# A minibinder against a Maribacter BadM/Rrf2 family regulator

The target, a transcriptional regulator or one domain of it: MEMLSNASKYAINAVLFLALDAHKDRKIGVKEIAAGIDVPVAFLAKLLQNLSRKGVVSSTKGPNGGFYLTEENRLQKLLVVIDHIDGLSKLKECVLGLSSCNSEKPCPMHTLVQPLRKKFLYELSNNSISAFAEKVQKGETFLNY

The starting binder, 63 residues long: DDEFAEFDNLDDSDDDELWRRFFRAPDRGLGPYRQTPRQRRRLNRFWRSIFRRLGLEGLIPFL

Modelled complex:
Amino acid sequence: MEMLSNASKYAINAVLFLALDAHKDRKIGVKEIAAGIDVPVAFLAKLLQNLSRKGVVSSTKGPNGGFYLTEENRLQKLLVVIDHIDGLSKLKECVLGLSSCNSEKPCPMHTLVQPLRKKFLYELSNNSISAFAEKVQKGETFLNY
Amino acid sequence: DDEFAEFDNLDDSDDDELWRRFFRAPDRGLGPYRQTPRQRRRLNRFWRSIFRRLGLEGLIPFL
Repeated sequence: MEMLSNASKYAINAVLFLALDAHKDRKIGVKEIAAGIDVPVAFLAKLLQNLSRKGVVSSTKGPNGGFYLTEENRLQKLLVVIDHIDGLSKLKECVLGLSSCNSEKPCPMHTLVQPLRKKFLYELSNNSISAFAEKVQKGETFLNY
Repeated sequence: DDEFAEFDNLDDSDDDELWRRFFRAPDRGLGPYRQTPRQRRRLNRFWRSIFRRLGLEGLIPFL
């Protein structure tokens, strides 16, 4: 998807994976997360460390360590996760159509797609990590995707 | 096993310029980390499912 990088997609996948089961008493190691969302382990390690430094996820070092979400983490909006990875300027330009058409004149593709892009931005802005995880997990397992 | 804990060297990059350059590479990939074809298919399948659950099926052809 041109609106989000693969890094942002994986970041969202990772926080949703953690939202299902990861708490202070049930931390999940990076290897298990990478297996669950099927992403290169070394990339995920860098990604999660960055998100932890920004306060999006929580972590504990050491043999009983791993990643988890506090209640405060779970209430953050998905748009914040994207901001930390890609910034918001490209996403906003894409939603406004500023970067996808060669001219500012009517573009049939642009007109048909932009309402959907605006709806997607609305969902990212208004769903917390926990709320989105509930929407995604209805009737499906994370590992089958 | 604690590989993710050793990236402290990047902690003062507030703009995360290194990360942004990795993710904005022309291949739109994972910088020096390459997806396998299976990983790419699974990522796309998951995101198609997300769009369906949000009522955004019209965006799927643009994945």

The site spreads over several target helices and loops. The binder's helix 2 and the loop after it lie against the target's A7, Y10 and F43. Binder helix 3 runs from the target's D38 past K9 and N13 to F120 and F132, and helix 4 covers the target's M109, V113 and L116. All structures here are computed, and every gain or loss in binding is a prediction that no measurement has confirmed.

## Helix 2 and the loops

The first variant changes F to K at position 23, and predicted binding is essentially unchanged. The helix 2 ring rests on the target's A7 and F43, whereas the lysine only grazes the target's I85 and D86. New salt bridges from the binder's D12 and D15 may compensate. The starting design is kept.

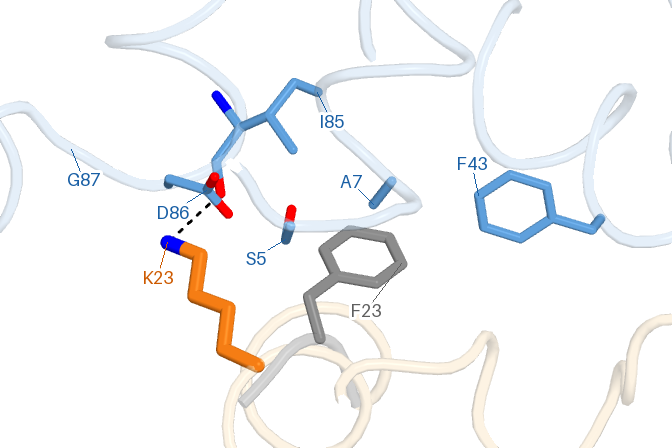
F to K at position 23, with the old side chain gray, the new one orange, and target residues including A7, F43, I85 and D86 blue. The close-ups each come from a single predicted structure, whose polar contacts are dashed; only those that persist from model to model count as bonds in the text.

Changing F to Y at position 4 together with Q to Y at position 39 greatly reduces predicted binding. Beforehand, the binder's F4 touches the target's F67, and its Q39 fits against the target's D38, V39 and P40. The variant has no reliable placement, so neither tyrosine can be singled out.

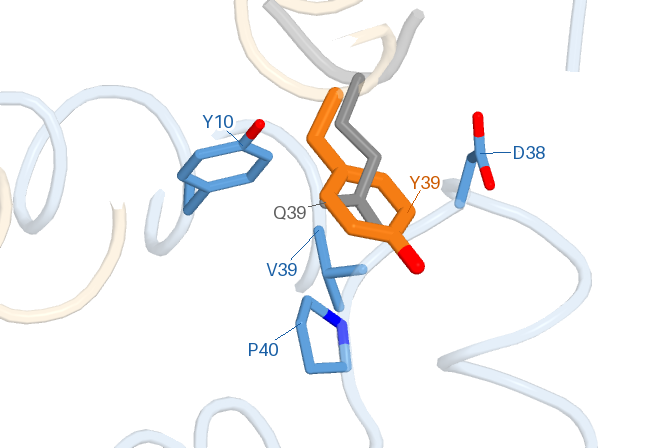
Q to Y at position 39, with target Y10, D38, V39 and P40.

With F to Y at position 4 and G to E at position 55, the binder is much less likely to bind, by the model. Again no dependable complex forms. The binder's G55 sits just after helix 3, brushing the target's K119, and such turns often need glycine's flexibility. The tyrosine common to both pairs is also a suspect, but neither change is tested alone.

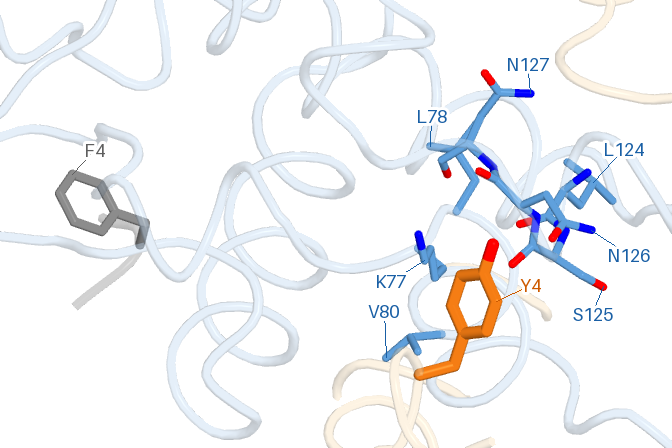
F to Y at position 4, laid onto the earlier design's pose, with target K77, L78 and L124.

## Along helices 3 and 2

Changing S to R at position 49 improves predicted binding. This helix 3 serine hydrogen-bonds to the target's E140, while the arginine lies against the target's L143. No salt bridge appears, so the benefit may come from the long aliphatic stem covering a nonpolar side chain. This variant becomes the best design so far.

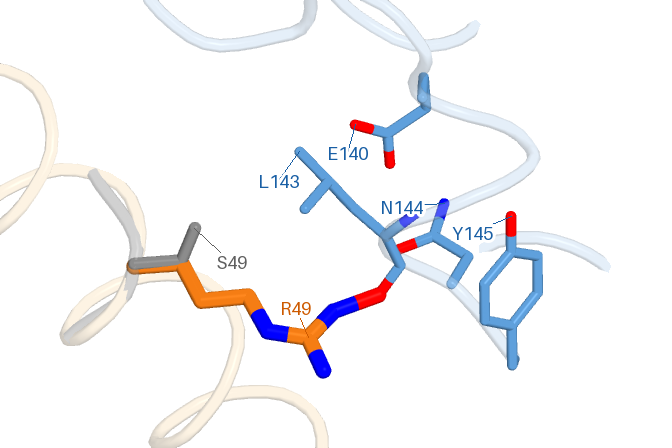
S to R at position 49, with target E140, L143, N144 and Y145.

F to V at position 23 leaves predicted binding about level. In the current complex the phenylalanine has no consistent partner, and valine merely skims the target's I85, so there seems little to lose. The change is not kept.

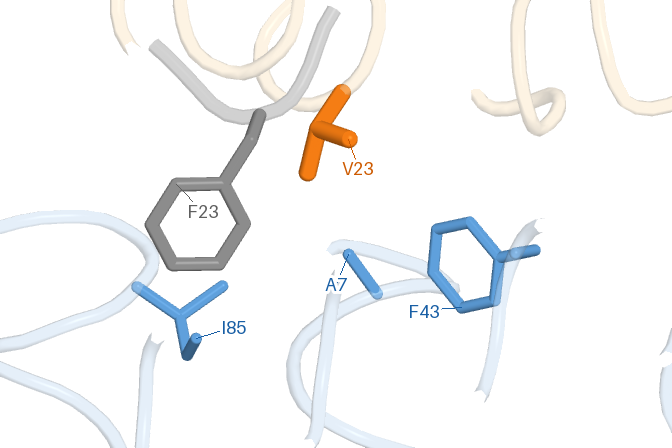
F to V at position 23, with the old binder laid onto the new pose, near target A7, F43 and I85.

Predicted binding falls sharply with P to F at position 26. The proline, in helix 2, has no regular target contact, yet the variant cannot be placed with confidence. Replacing proline frees the backbone and adds bulk, which could reshape this segment, though the contacts do not establish a cause.

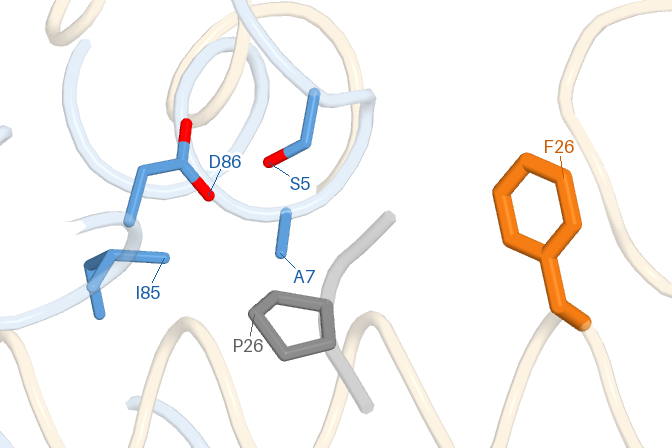
P to F at position 26, laid onto the earlier design's pose, with target S5, A7, I85 and D86.

D to E at position 1 with L to I at position 43 makes no real difference to predicted binding. Neither acid at the binder's N terminus engages the target. In helix 3, isoleucine keeps leucine's packing on the target's K9 and Y10 and adds N13, suggesting that either branched shape fits. The pair is set aside.

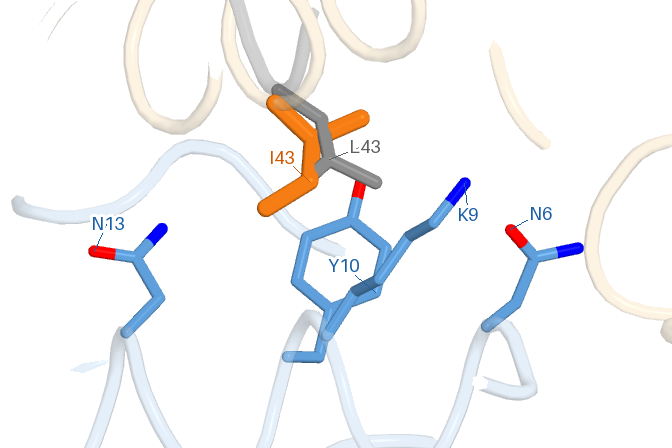
L to I at position 43, with target N6, K9, Y10 and N13.

After R to N at position 53, predicted binding is again unchanged. The arginine, late in helix 3, leans on the target's V136, and the shorter asparagine makes only glancing contact with that region. The arginine's packing thus seems dispensable, though it stays in the design.

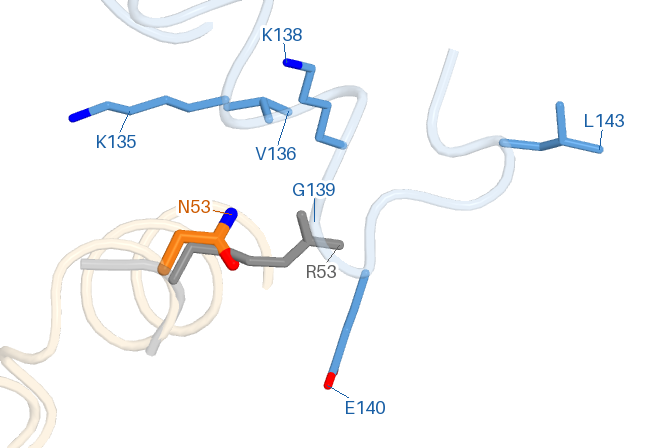
R to N at position 53, with target K135, V136, G139 and E140.

F to H at position 23 also leaves predicted binding where it was. Unlike the unengaged phenylalanine, histidine packs on the target's I85 and hydrogen-bonds to its backbone. Meanwhile the binder's L30 comes away from the target's Y10, P40 and F43, perhaps cancelling the gain. Phenylalanine is retained.

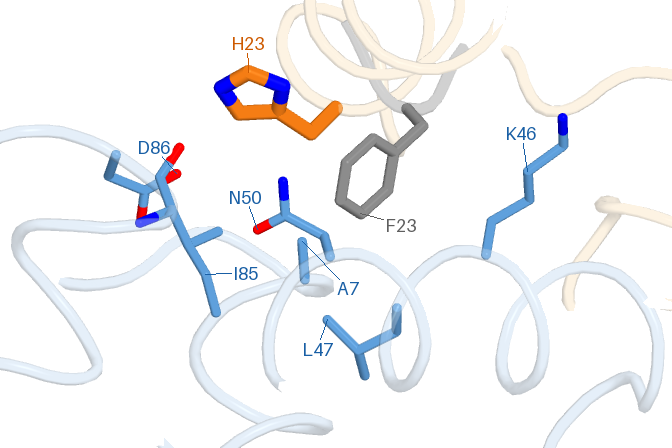
F to H at position 23, with target A7, K46, I85 and D86.

## The two ends of helix 3 and the N-terminal loop

Q to L at position 39 makes the binder far less likely to bind, by the model. The glutamine, early in helix 3, packs along the target's D38, V39 and P40 and hydrogen-bonds to D38. Leucine cannot make that bond, and no credible pose remains. Together with the earlier tyrosine variant, this suggests a need for a slim, polar side chain.

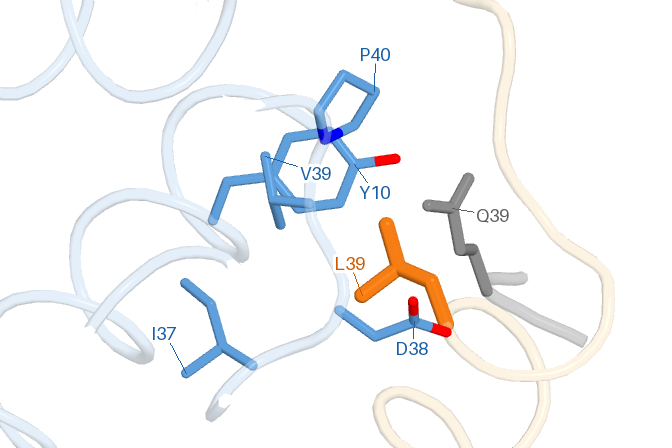
Q to L at position 39, with target Y10, D38, V39 and P40.

Combining E to N at position 3 with I to Y at position 50 yields unchanged predicted binding. Binder position 3 goes from no steady contact to a light touch on the target's V30 and K31. In helix 3, isoleucine contacts the target's F132 and V136, while tyrosine keeps only F132. The larger ring appears to be tolerated, but neither change is adopted.

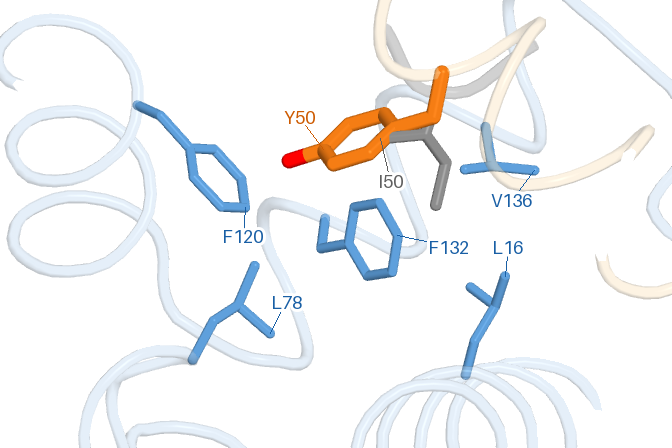
I to Y at position 50, with target L16, F120, F132 and V136.

Predicted binding holds steady with E to A at position 3. The glutamate has no lasting partner and alanine scarcely reaches the target's V30, as fits a loop position on the fringe of the interface. The best design so far stands.

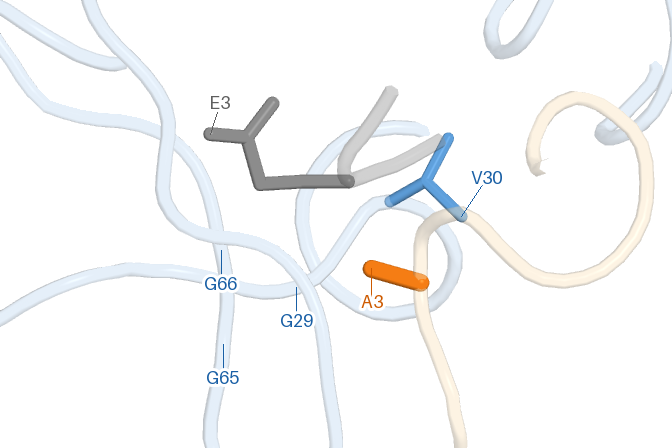
E to A at position 3, with the old binder laid onto the new pose, near target G29, V30 and G65.

I to L at position 50 improves predicted binding. Leucine keeps the contact with the target's F132 and exchanges V136 for L143, while the binder's F51 and L59 now reach the target's M3. The two side chains are the same size, so moving the branch one carbon outward probably suits this nonpolar patch better. The change is carried forward alongside the binder's R49.

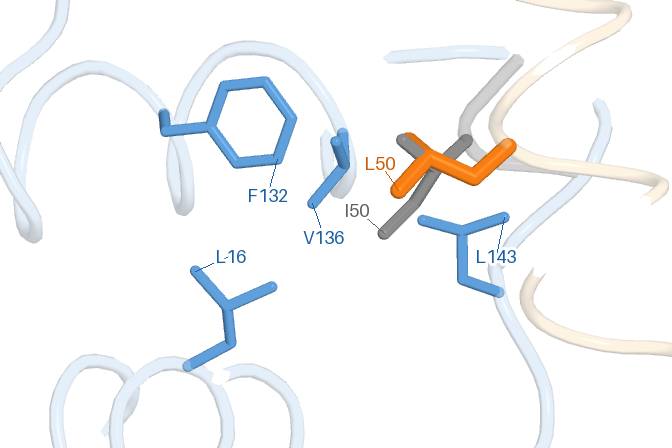
I to L at position 50, with target L16, F132, V136 and L143.

## The middle of helix 3 and the helix 2 region

R to L at position 45 together with F to G at position 46 reduces predicted binding. The arginine only brushes the target's Y145, but the phenylalanine packs against the target's N13, L143 and Y145. Neither replacement holds a contact. Losing the ring, and putting flexible glycine in a helix, is the likelier cause, although the pair does not prove it.

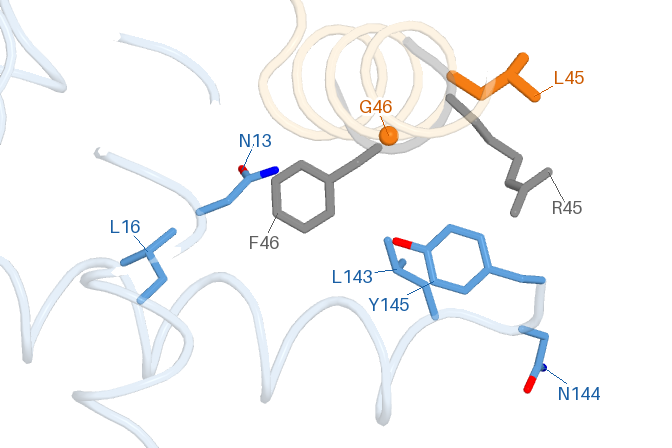
R to L at position 45 and F to G at position 46, with target N13, L143 and Y145.

F to M at position 46 alone also leaves the binder less likely to bind, by the model. Methionine gives up the ring's packing on the target's L143 and Y145 and hardly touches N13, and the binder's L50 loses L143 too. In this pose, the thinner side chain apparently underfills the space. Phenylalanine stays.

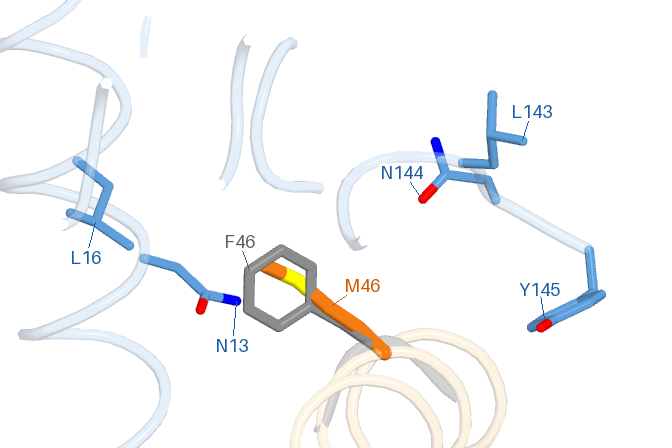
F to M at position 46, with target N13, L16, L143 and Y145.

P to F at position 26, now on the design carrying R49 and L50, greatly reduces predicted binding. The proline has only a faint contact with the target's K90, too little to explain the result, and the variant again finds no trustworthy pose.

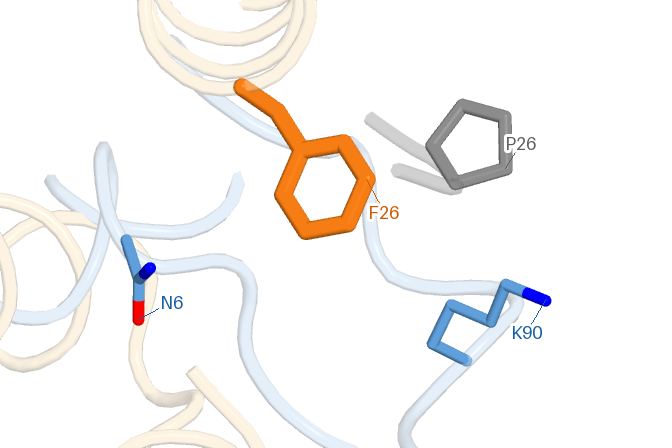
P to F at position 26, laid onto the earlier design's pose, with target N6 and K90.

With S to V at position 13, predicted binding is much the same. Neither side chain, in the loop before helix 2, makes steady contact with the target, so its polarity probably matters little. The serine remains.

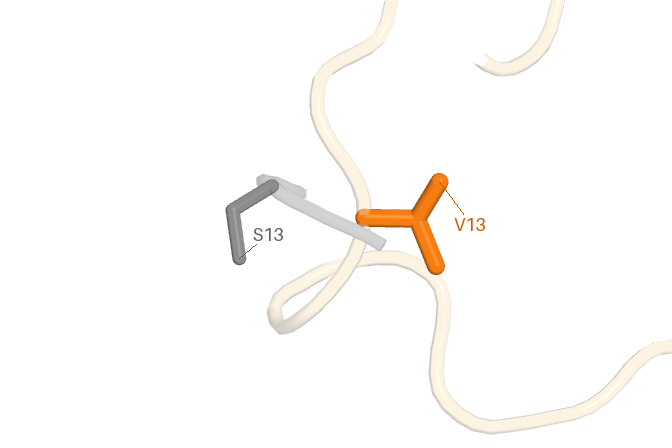
S to V at position 13, with the old binder laid onto the new pose and no target residue close enough to draw.

When P to F at position 26 is combined with F to M at position 46, predicted binding improves, although each change alone reduces it on the same design. The pose shifts. Where proline barely met the target, the binder's F26 now packs on the target's N6, A7, Y10 and F43. The binder's M46 lies on the target's F142 and Y145, in place of the ring's N13, L143 and Y145, and the binder's D11 gains a salt bridge to the target's K46.

Flexible methionine may permit a seating in which the new ring can dock, but the credit belongs to the pair. This is now the best design so far.

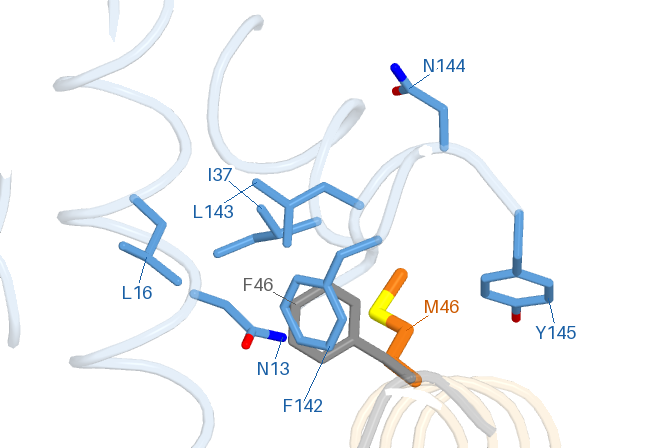
F to M at position 46, with target N13, F142, L143 and Y145.

L to M at position 43 with F to K at position 51 causes a large drop in predicted binding. Methionine preserves leucine's contacts with the target's N6, K9 and Y10. The lysine, however, loses the ring's packing on the target's M3 and F120, and the binder's W47 loses its hydrogen bond to the target's N13. A charge facing a greasy patch is the more plausible cause, though it is not isolated. Neither change is kept.

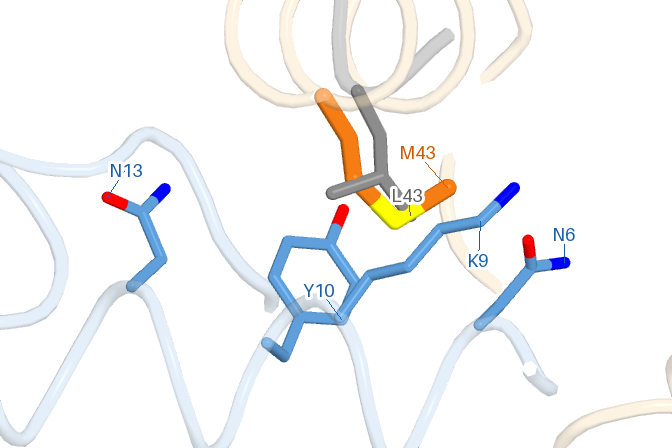
L to M at position 43, with target N6, K9, Y10 and N13.

## The complex and what the target favors

The best design overall carries P to F at position 26, F to M at position 46, S to R at position 49 and I to L at position 50. Its predicted binding is greatly improved over the start, and its modelled interface is confident.

The final sequence: DDEFAEFDNLDDSDDDELWRRFFRAFDRGLGPYRQTPRQRRRLNRMWRRLFRRLGLEGLIPFL

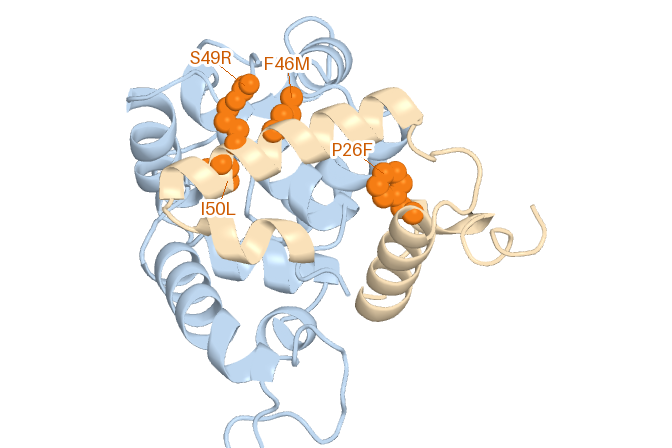
The whole final complex, with the target pale blue, the binder pale orange and the side chains that differ from the start as orange spheres.

The predictions favor a continuous nonpolar face on the binder's helix 3. That means a branched aliphatic residue at position 43 against the target's K9 and Y10, leucine at 50 against the target's F132 and F142, and phenylalanine at 51 against the target's M3 and F120. The binder's W47 and its helix 4 residues L56, L59 and F62 extend this face, though none is varied. Arginine is preferred to serine at binder position 49, even though it has no steady contact in the final pose.

At the polar edge, the model favors glutamine at binder position 39, beside the target's D38, with the binder's R38 and R42 forming salt bridges to that acid. In helix 2, it favors phenylalanine at 26 against the target's Y10 and F43, but only together with methionine at 46. Binder positions 1, 3, 13, 23 and 53 tolerate the changes tried, although F23 packs extensively after the pose shifts and may no longer be so free.

The predictions argue against leucine at binder position 39 and against making either change at 26 or 46 alone. Less certainly, since these come only in pairs, they also disfavor tyrosine at 4 or 39, glycine at 46, lysine at 51 and glutamate at 55.